The site on this Streptomyces anti-anti-sigma factor posed a mixed chemical problem: a binder had to cover leucine and isoleucine side chains on a largely helical surface while also accommodating nearby glutamates and arginines.

Target sequence: MQRKPDNDGTGLAIRHMRYRTAYVMVLRGATGPETGHQLEAAFRRAAASGLSLIVDLAALDFADEELLSHLLRAHQTSGLRLVGPLSAPVQRRFDITGADSLFTVHPDLTTALIP

Starting minibinder, 63 residues: SPPVPILPLPTLRRFFRALIDERERVEVALAKGKIGLEDLGMTEEELEVVRKGQSYIAAVRAA

Co-folded model of the target and the binder:
């Protein structure tokens, strides 16, 4: 998905790679109403890999209910590891929803990749 | 774990949205010096979704 730079909002960039037995997704920017299809496609691709999922959120500025739903689903199915540190807005969303005690947040990608 | 059902994404979205909305309403009410449930402006249906979401997340955490 390509976002036009103007006054209407912030885009979401998703990069991905396979590394050994993990599928790694890196999110940059913000999730919101306009990023739902992009998120769905990315998580569907990750699930299709058959690998455990690592999601790097260190460059994410905002997490909405859509992202949280995909993270919870991945946690319950393929397994999920997160890479932080989480930005203050994202940490707050994790805190108020109780997600902060559901997921393991690693301090960097190198640590999350250790088997 | 096996005892906690895996719910459809639309249901999970509804749970997370409800939890976020409830917290934001509590914060607005507190900023105005109001602390009653009636001050949140939430229907009984909305409050029920919050409770279901809280219960589900707690169950996943405990599994």
């Amino acid at each position: 998905m390509q976002r036009k730079p103007d006054n209407d909002g912030t885009g979401l960039a998703i990069r991905h790679m396979r590394y050994r037995t993990a599928y790694v997704m890196v999110l940059r920017g913000a999730t919101g109403p306009e990023t739902g299809h992009q998120l769905e496609a990315a998580f569907r691709r990750a699930a299709a890999s058959g690998l455990s999922l690592i999601v790097d959120l260190a460059a994410l500025d905002f997490a909405d209910e859509e992202l949280l739903s995909h993270l919870l689903r991945a946690h319950q199915t393929s397994g999920l590891r997160l890479v932080g540190p989480l930005s203050a807005p994202v940490q707050r969303r994790f805190d108020i929803t109780g997600a902060d005690s559901l997921f393991t947040v690693h301090p960097d990608l190198t640590t999350a990749l250790i088997p | 774990s096996p005892p906690v059902p895996i719910l459809p994404l639309p249901t999970l979205r509804r749970f997370f949205r409800a939890l976020i909305d409830e917290r934001e309403r509590v914060e607005v009410a507190l900023a105005k010096g109001k602390i009653g449930l009636e001050d949140l402006g939430m229907t009984e249906e909305e409050l029920e979704v919050v409770r279901k979401g809280q219960s589900y997340i707690a169950a996943v955490r405990a599994a």

All structures and binding effects were computed from modelled interfaces, not measured. A script chose the edits and applied each set to the running best, initially the starting binder.

## Design 1

The interface after Phe16Val/Tyr56Leu/Arg61His was predicted to be far less stable. On binder helix 1, Phe16 had lain against target Glu65, Leu68, Ser69, Leu72 and Thr97. On helix 2, Tyr56 had hydrogen-bonded to target Gln76, and Arg61 to target Gly98 and Ser101. No reliable pose emerged, possibly because the smaller side chains left target leucines uncovered.

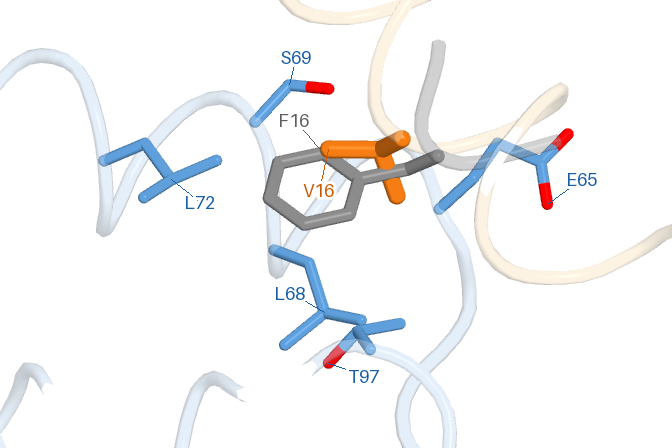
Phe16Val near target Leu68, Leu72 and Thr97, with the old side chain gray, the new one orange and target residues blue. In every panel, a dashed line is a polar contact in that particular model; some don't hold up in repeat predictions, and the text doesn't count them.

## Design 2

All told, Val4Arg/Arg13Asn/Phe16Val was predicted to bind far more weakly, and could not be placed reliably. Binder loop residue Val4 had only grazed target Gln76, but Arg13 had formed a salt bridge with target Glu66. Neutral asparagine cannot keep that pairing, and valine lacks phenylalanine's reach, so either loss may have mattered.

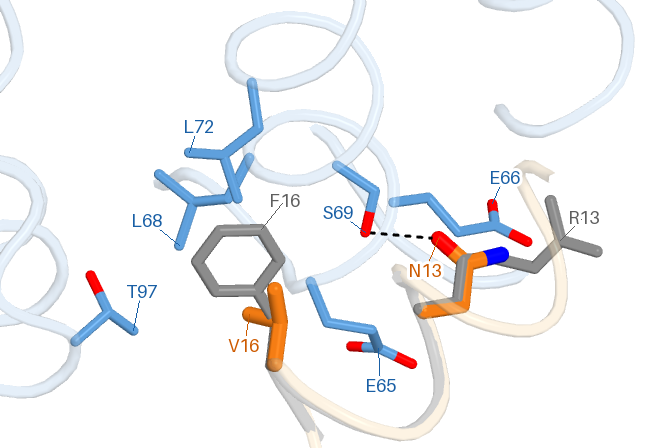
Phe16Val and Arg13Asn near target Glu66, Leu68, Ser69 and Leu72.

## Design 3

Leu12Tyr/Glu27Gln/Val60Ala in the binder greatly weakened predicted binding, leaving the pose uncertain. Binder Leu12 and Val60 had both touched target Leu72, from different helices, while Glu27 had paired with target Arg92. Enlarging one nonpolar contact and shrinking the other may have spoiled their fit, and glutamine also removed a complementary charge.

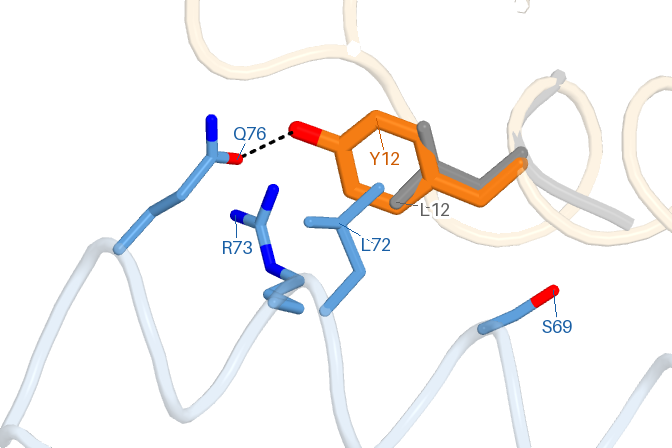
Leu12Tyr near target Ser69, Leu72, Arg73 and Gln76.

## Design 4

Ile6His/Leu12Trp/Val60Tyr was expected to weaken the complex severely. Ile6, in the binder's opening loop, had rested on target Arg73 and Gln76. All the edits replaced aliphatic side chains with rings, which perhaps crowded the surface around target Leu72, though no dependable pose was available to confirm this.

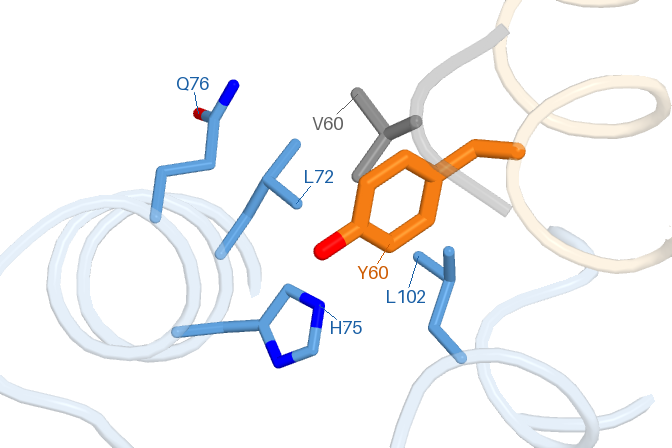
Val60Tyr, overlaid on the earlier pose, near target Leu72, His75, Gln76 and Leu102.

## Design 5

The computed effect of Ile6Lys/Ile20Val/Tyr56Arg was strongly unfavorable, and its placement was unresolved. Valine shortened binder Ile20, which had lain against target Arg93 and Thr97. Lysine added positive charge at a position beside target Arg73, and arginine replaced a ring that had covered target Leu72. Repulsion and lost packing were both plausible causes.

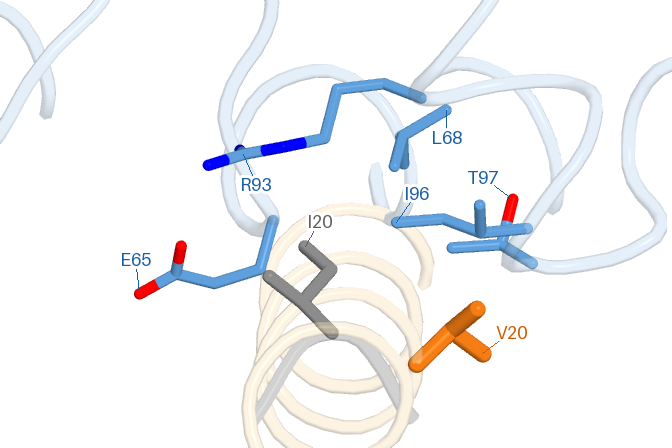
Ile20Val, overlaid on the earlier pose, near target Arg93, Ile96 and Thr97.

## Design 6

Introducing Leu9Trp/Arg17Gln/Ile20Arg gave much looser predicted binding and no trustworthy pose. Binder Leu9 had nestled against target Ser69, His70 and Arg73, where tryptophan may have been too large. Glutamine gave up binder Arg17's salt bridge to target Glu65, and the new Arg20 risked repelling target Arg93.

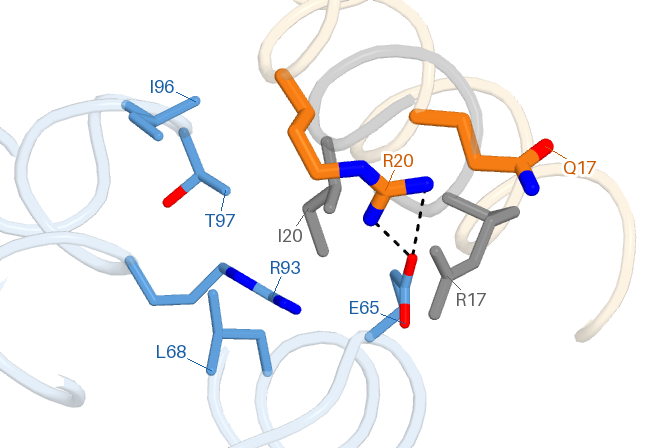
Ile20Arg and Arg17Gln near target Glu65, Arg93 and Thr97.

## Design 7

After Pro8Asp/Leu9Ser/Arg61Leu, the modelled interface was far less stable and its geometry doubtful. Binder Pro8 had only brushed target Arg73, but proline may have stiffened the loop. Serine removed most of binder Leu9's nonpolar surface, and leucine lacked Arg61's hydrogen-bonding group. Their contributions could not be separated.

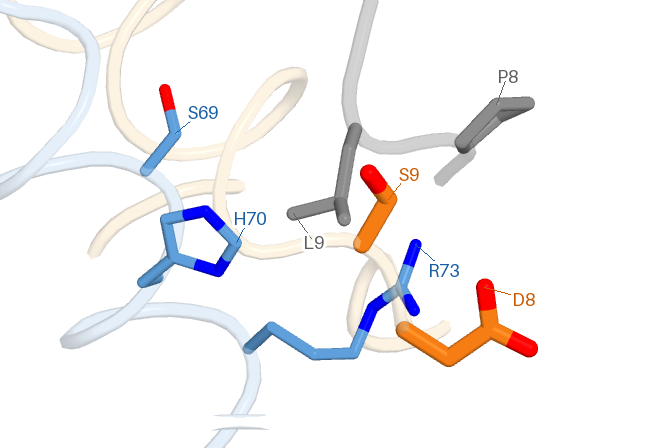
Leu9Ser and Pro8Asp, overlaid on the earlier pose, near target Ser69, His70 and Arg73.

## Design 8

Overall, Leu7Val/Phe16Trp/Arg61Met was predicted to bind much more weakly, without a settled pose. Binder Leu7 had hydrogen-bonded to target Arg73 through its backbone, which valine could in principle also do. Methionine removed position 61's charge. Tryptophan kept position 16 aromatic, but may have outgrown the space beside target Leu68 and Leu72.

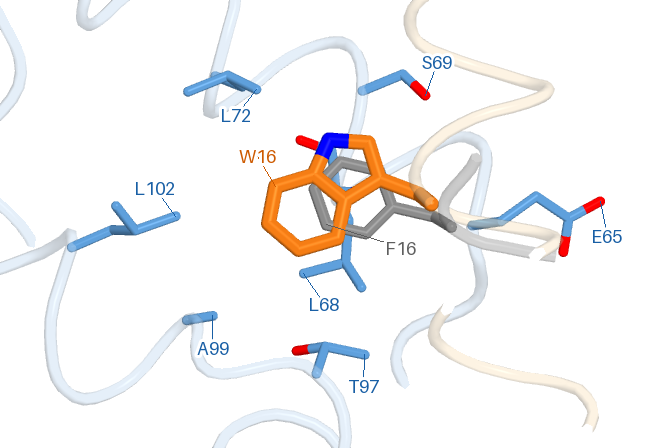
Phe16Trp near target Leu68, Leu72, Thr97 and Leu102.

## Design 9

Pro8Ser/Lys34Ala/Ile57Leu left predicted binding about as it was, and was not carried forward. Binder position 8 still skimmed target Arg73, and loop position 34 made no lasting contact. Binder Leu57 traded isoleucine's packing against target Leu102 for glancing contacts with Leu72, Thr97 and Leu102, while binder Leu19 lost target Thr97. These shifts appeared tolerable together.

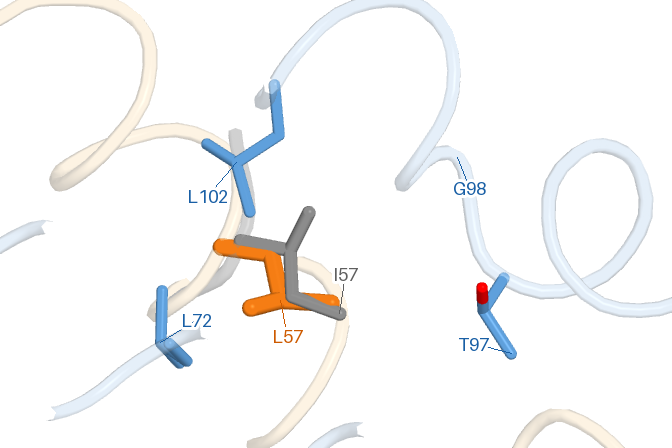
Ile57Leu near target Leu72, Thr97, Gly98 and Leu102.

## Design 10

Leu19Met/Glu27Asp/Ile57Val was expected to strengthen the complex, and became the running best. Binder Met19 kept the contact with target Thr97, and the shorter Asp27 kept the salt bridge to target Arg92. Binder Val57 lay against target Gly98 instead of Leu102, while binder Arg23 came near the like-charged target Arg92. The edits conserved side-chain character, and the contacts did not clearly explain the gain.

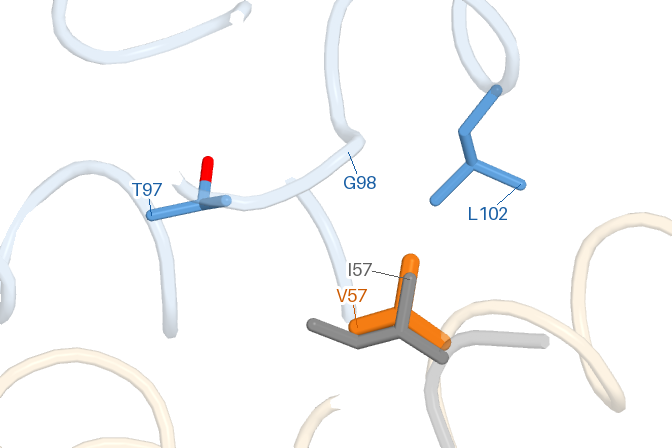
Ile57Val near target Thr97, Gly98 and Leu102.

## Design 11

For Arg25His/Ser55Ala/Arg61Ala, the predicted effect was strongly unfavorable, with no credible pose. Binder Arg25 and Ser55 had made no persistent target contact. In the running best, Arg61 had touched and hydrogen-bonded to target Ser101. Alanine's side chain cannot form such bonds, but effects within the binder's own helices were also possible, so the cause remained unclear.

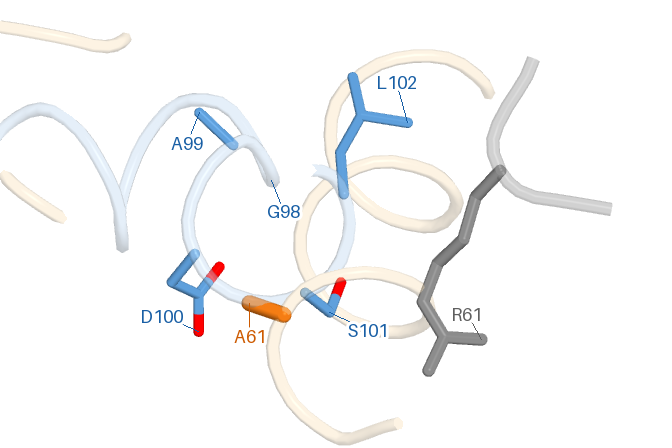
Arg61Ala, overlaid on the earlier pose, near target Gly98, Ser101 and Leu102.

## Design 12

With Ile6Val/Leu9Val/Arg17Met introduced, modelled binding became much looser and the pose unreliable. The valines shortened binder side chains that had both leaned on target Arg73, and methionine could not pair with target Glu65. Reach and charge may therefore have mattered here, beyond nonpolar character alone.

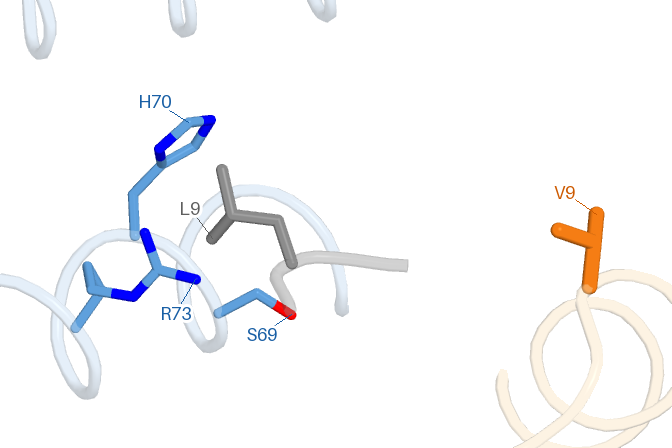
Leu9Val, overlaid on the earlier pose, near target Ser69, His70 and Arg73.

## Design 13

The interface after Phe16Thr/Val57Phe/Arg61Gln was computed to be far less stable, and its contacts were unresolved. Threonine removed the binder's central ring, phenylalanine added bulk where Val57 had met target Gly98, and glutamine neutralized position 61. A gap at one spot and crowding at another could explain the result.

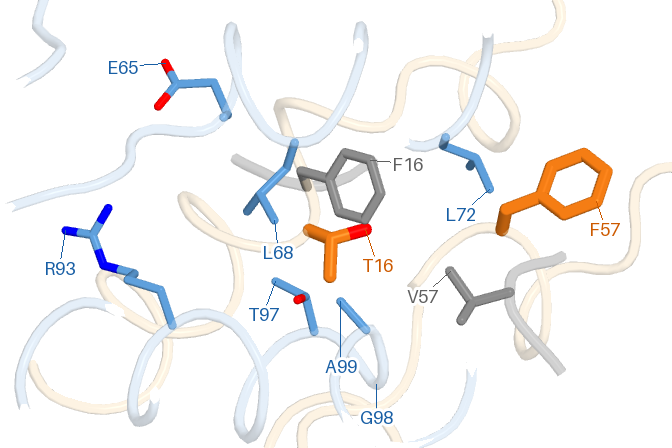
Phe16Thr and Val57Phe, overlaid on the earlier pose, near target Leu68, Leu72, Thr97 and Gly98.

## Design 14

All told, Ile20Arg/Asp27Gln/Tyr56Gln was predicted to bind far more weakly, in no definite orientation. The first two edits made binder helix 1 more positive opposite target Arg92 and Arg93, probably a poor match. Binder Gln56 could still offer hydrogen bonds, but had no ring to cover target Leu72.

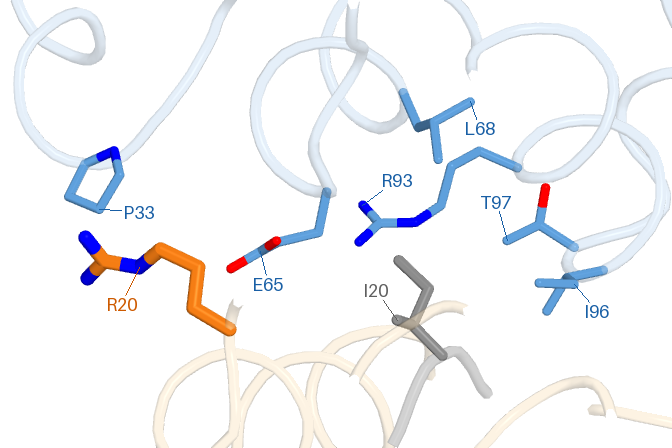
Ile20Arg, overlaid on the earlier pose, near target Arg93, Ile96 and Thr97.

## Design 15

Pro8Gln/Arg17Lys/Ile20Trp in the binder sharply weakened predicted binding, and no convincing pose remained. Lysine preserved the charge that had paired with target Glu65, though not arginine's geometry, and glutamine may have loosened the loop. Tryptophan was possibly too bulky for isoleucine's place against target Arg93 and Thr97.

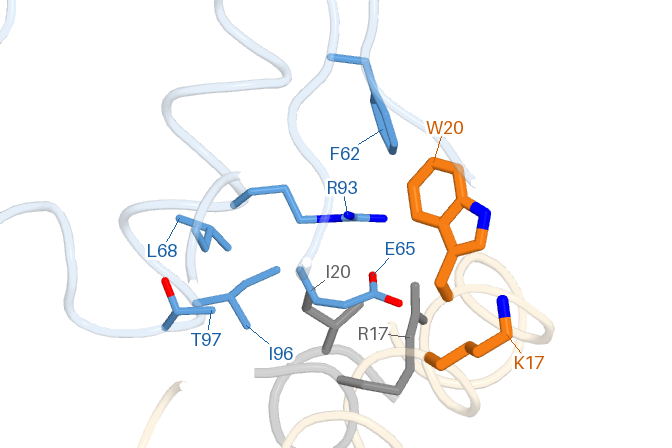
Ile20Trp and Arg17Lys, overlaid on the earlier pose, near target Glu65, Arg93 and Thr97.

## Design 16

Met19Pro/Gln54Arg/Arg61Ala was expected to weaken the complex greatly, and its placement was uncertain. Binder Met19 had touched target Thr97 and Arg61 had bonded to target Ser101, whereas Gln54 had no regular target partner. Proline lacks the backbone hydrogen that a helix needs, so it may have distorted binder helix 1.

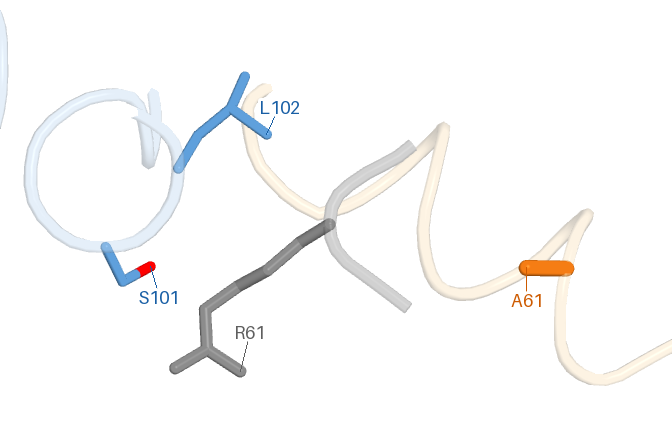
Arg61Ala, overlaid on the earlier pose, near target Ser101 and Leu102.

## Design 17

The modelled effect of Phe16Asn/Arg23Trp/Arg61Tyr was highly unfavorable, with no dependable pose. Large rings replaced the binder arginines that had lain along target Ile96 and Ser101. Small, polar asparagine was probably a poor substitute for phenylalanine against target Leu68 and Leu72, although that edit was not isolated.

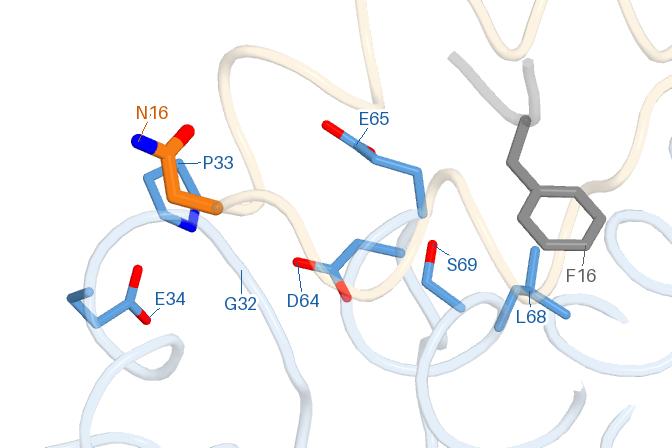
Phe16Asn, overlaid on the earlier pose, near target Glu65, Leu68 and Ser69.

## Design 18

Introducing Glu22Tyr/Lys52Glu/Arg61Ala gave tighter predicted binding and a new running best. Binder positions 22 and 52 made no sustained target contact before or after. Ala61 lost the hydrogen bonds and only grazed target Ser101 and Leu102, but binder Ile20 gained packing against target Ile96, as did Val57 against target Leu102. Closer nonpolar contact may have helped. Since Arg61Ala also appeared in designs 11 and 16, the accompanying edits likely decided those outcomes.

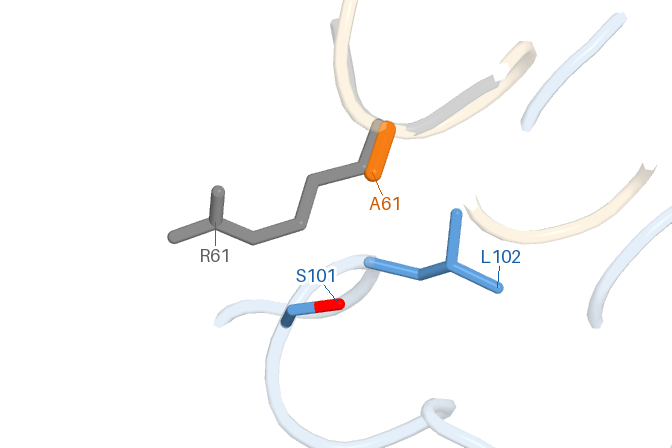
Arg61Ala near target Ser101 and Leu102.

## Design 19

After Leu7Lys/Phe16Tyr/Val60Ile, the interface was predicted to be far less stable. Binder Lys7 kept the backbone bond to target Arg73, but Tyr16 lost packing against target Glu65, and Ile60 against target Gln76. Binder Leu9, Arg17 and Val57 also lost packing against target Arg73, Glu65 and Gly98, respectively. An added hydroxyl or carbon may have displaced a snug interface.

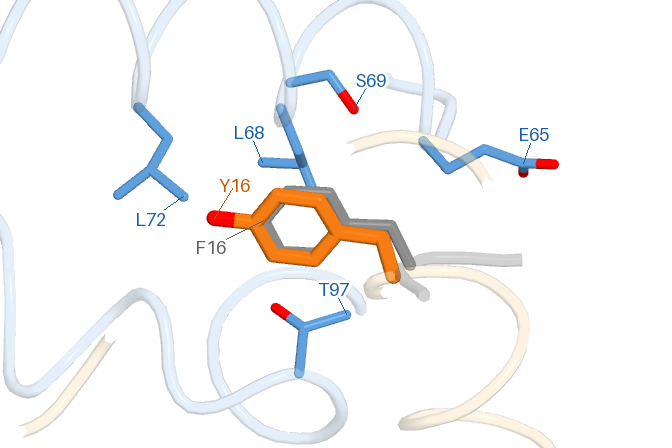
Phe16Tyr near target Glu65, Leu68, Ser69, Leu72 and Thr97.

## The resulting binder

Design 18 was the overall best, combining Leu19Met/Glu27Asp/Ile57Val with Glu22Tyr/Lys52Glu/Arg61Ala. Its predicted binding was far better than the starting binder's, and its interface was modelled with confidence.

Final sequence: SPPVPILPLPTLRRFFRAMIDYRERVDVALAKGKIGLEDLGMTEEELEVVREGQSYVAAVAAA

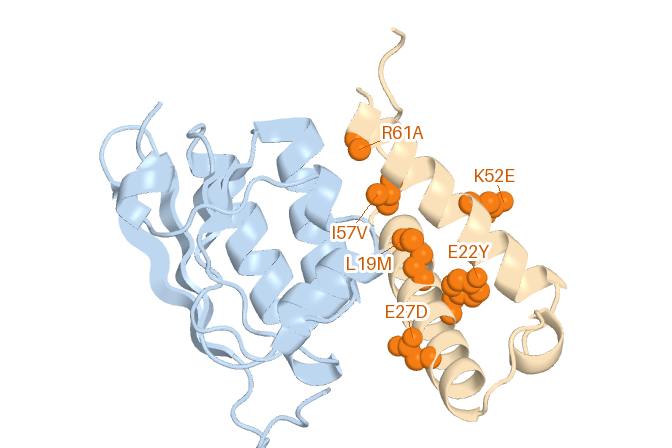
The final complex, with the target pale blue, the binder pale orange and side chains that differ from the start as orange spheres.

## What the predictions favored

The predictions favored a closely sized nonpolar core, with binder Phe16 against target Leu68, Leu72 and Thr97. Binder Leu12, Tyr56 and Val60 also covered target Leu72, with the tyrosine hydrogen-bonding to target Gln76. Aliphatic binder residues extended this core: Ile6 and Leu9 on target Arg73, Ile20 on target Ile96 and Thr97, and Val57 on target Gly98 and Leu102.

Around the core, the favored designs matched charges, pairing binder Arg13 and Arg17 with target Glu66 and Glu65, and binder Glu24 and an acidic residue at 27 with target Arg93 and Arg92. Binder positions 19, 27 and 57 accepted conservative edits, and Arg61's hydrogen bonds were dispensable.

Because edits came in groups, rules for single positions remained inferences. The predictions argued against replacing binder Phe16, resizing positions 9, 12, 20 or 60, removing Tyr56's ring, neutralizing salt bridges, adding positive charge opposite the target's arginines, or putting proline in the middle of binder helix 1.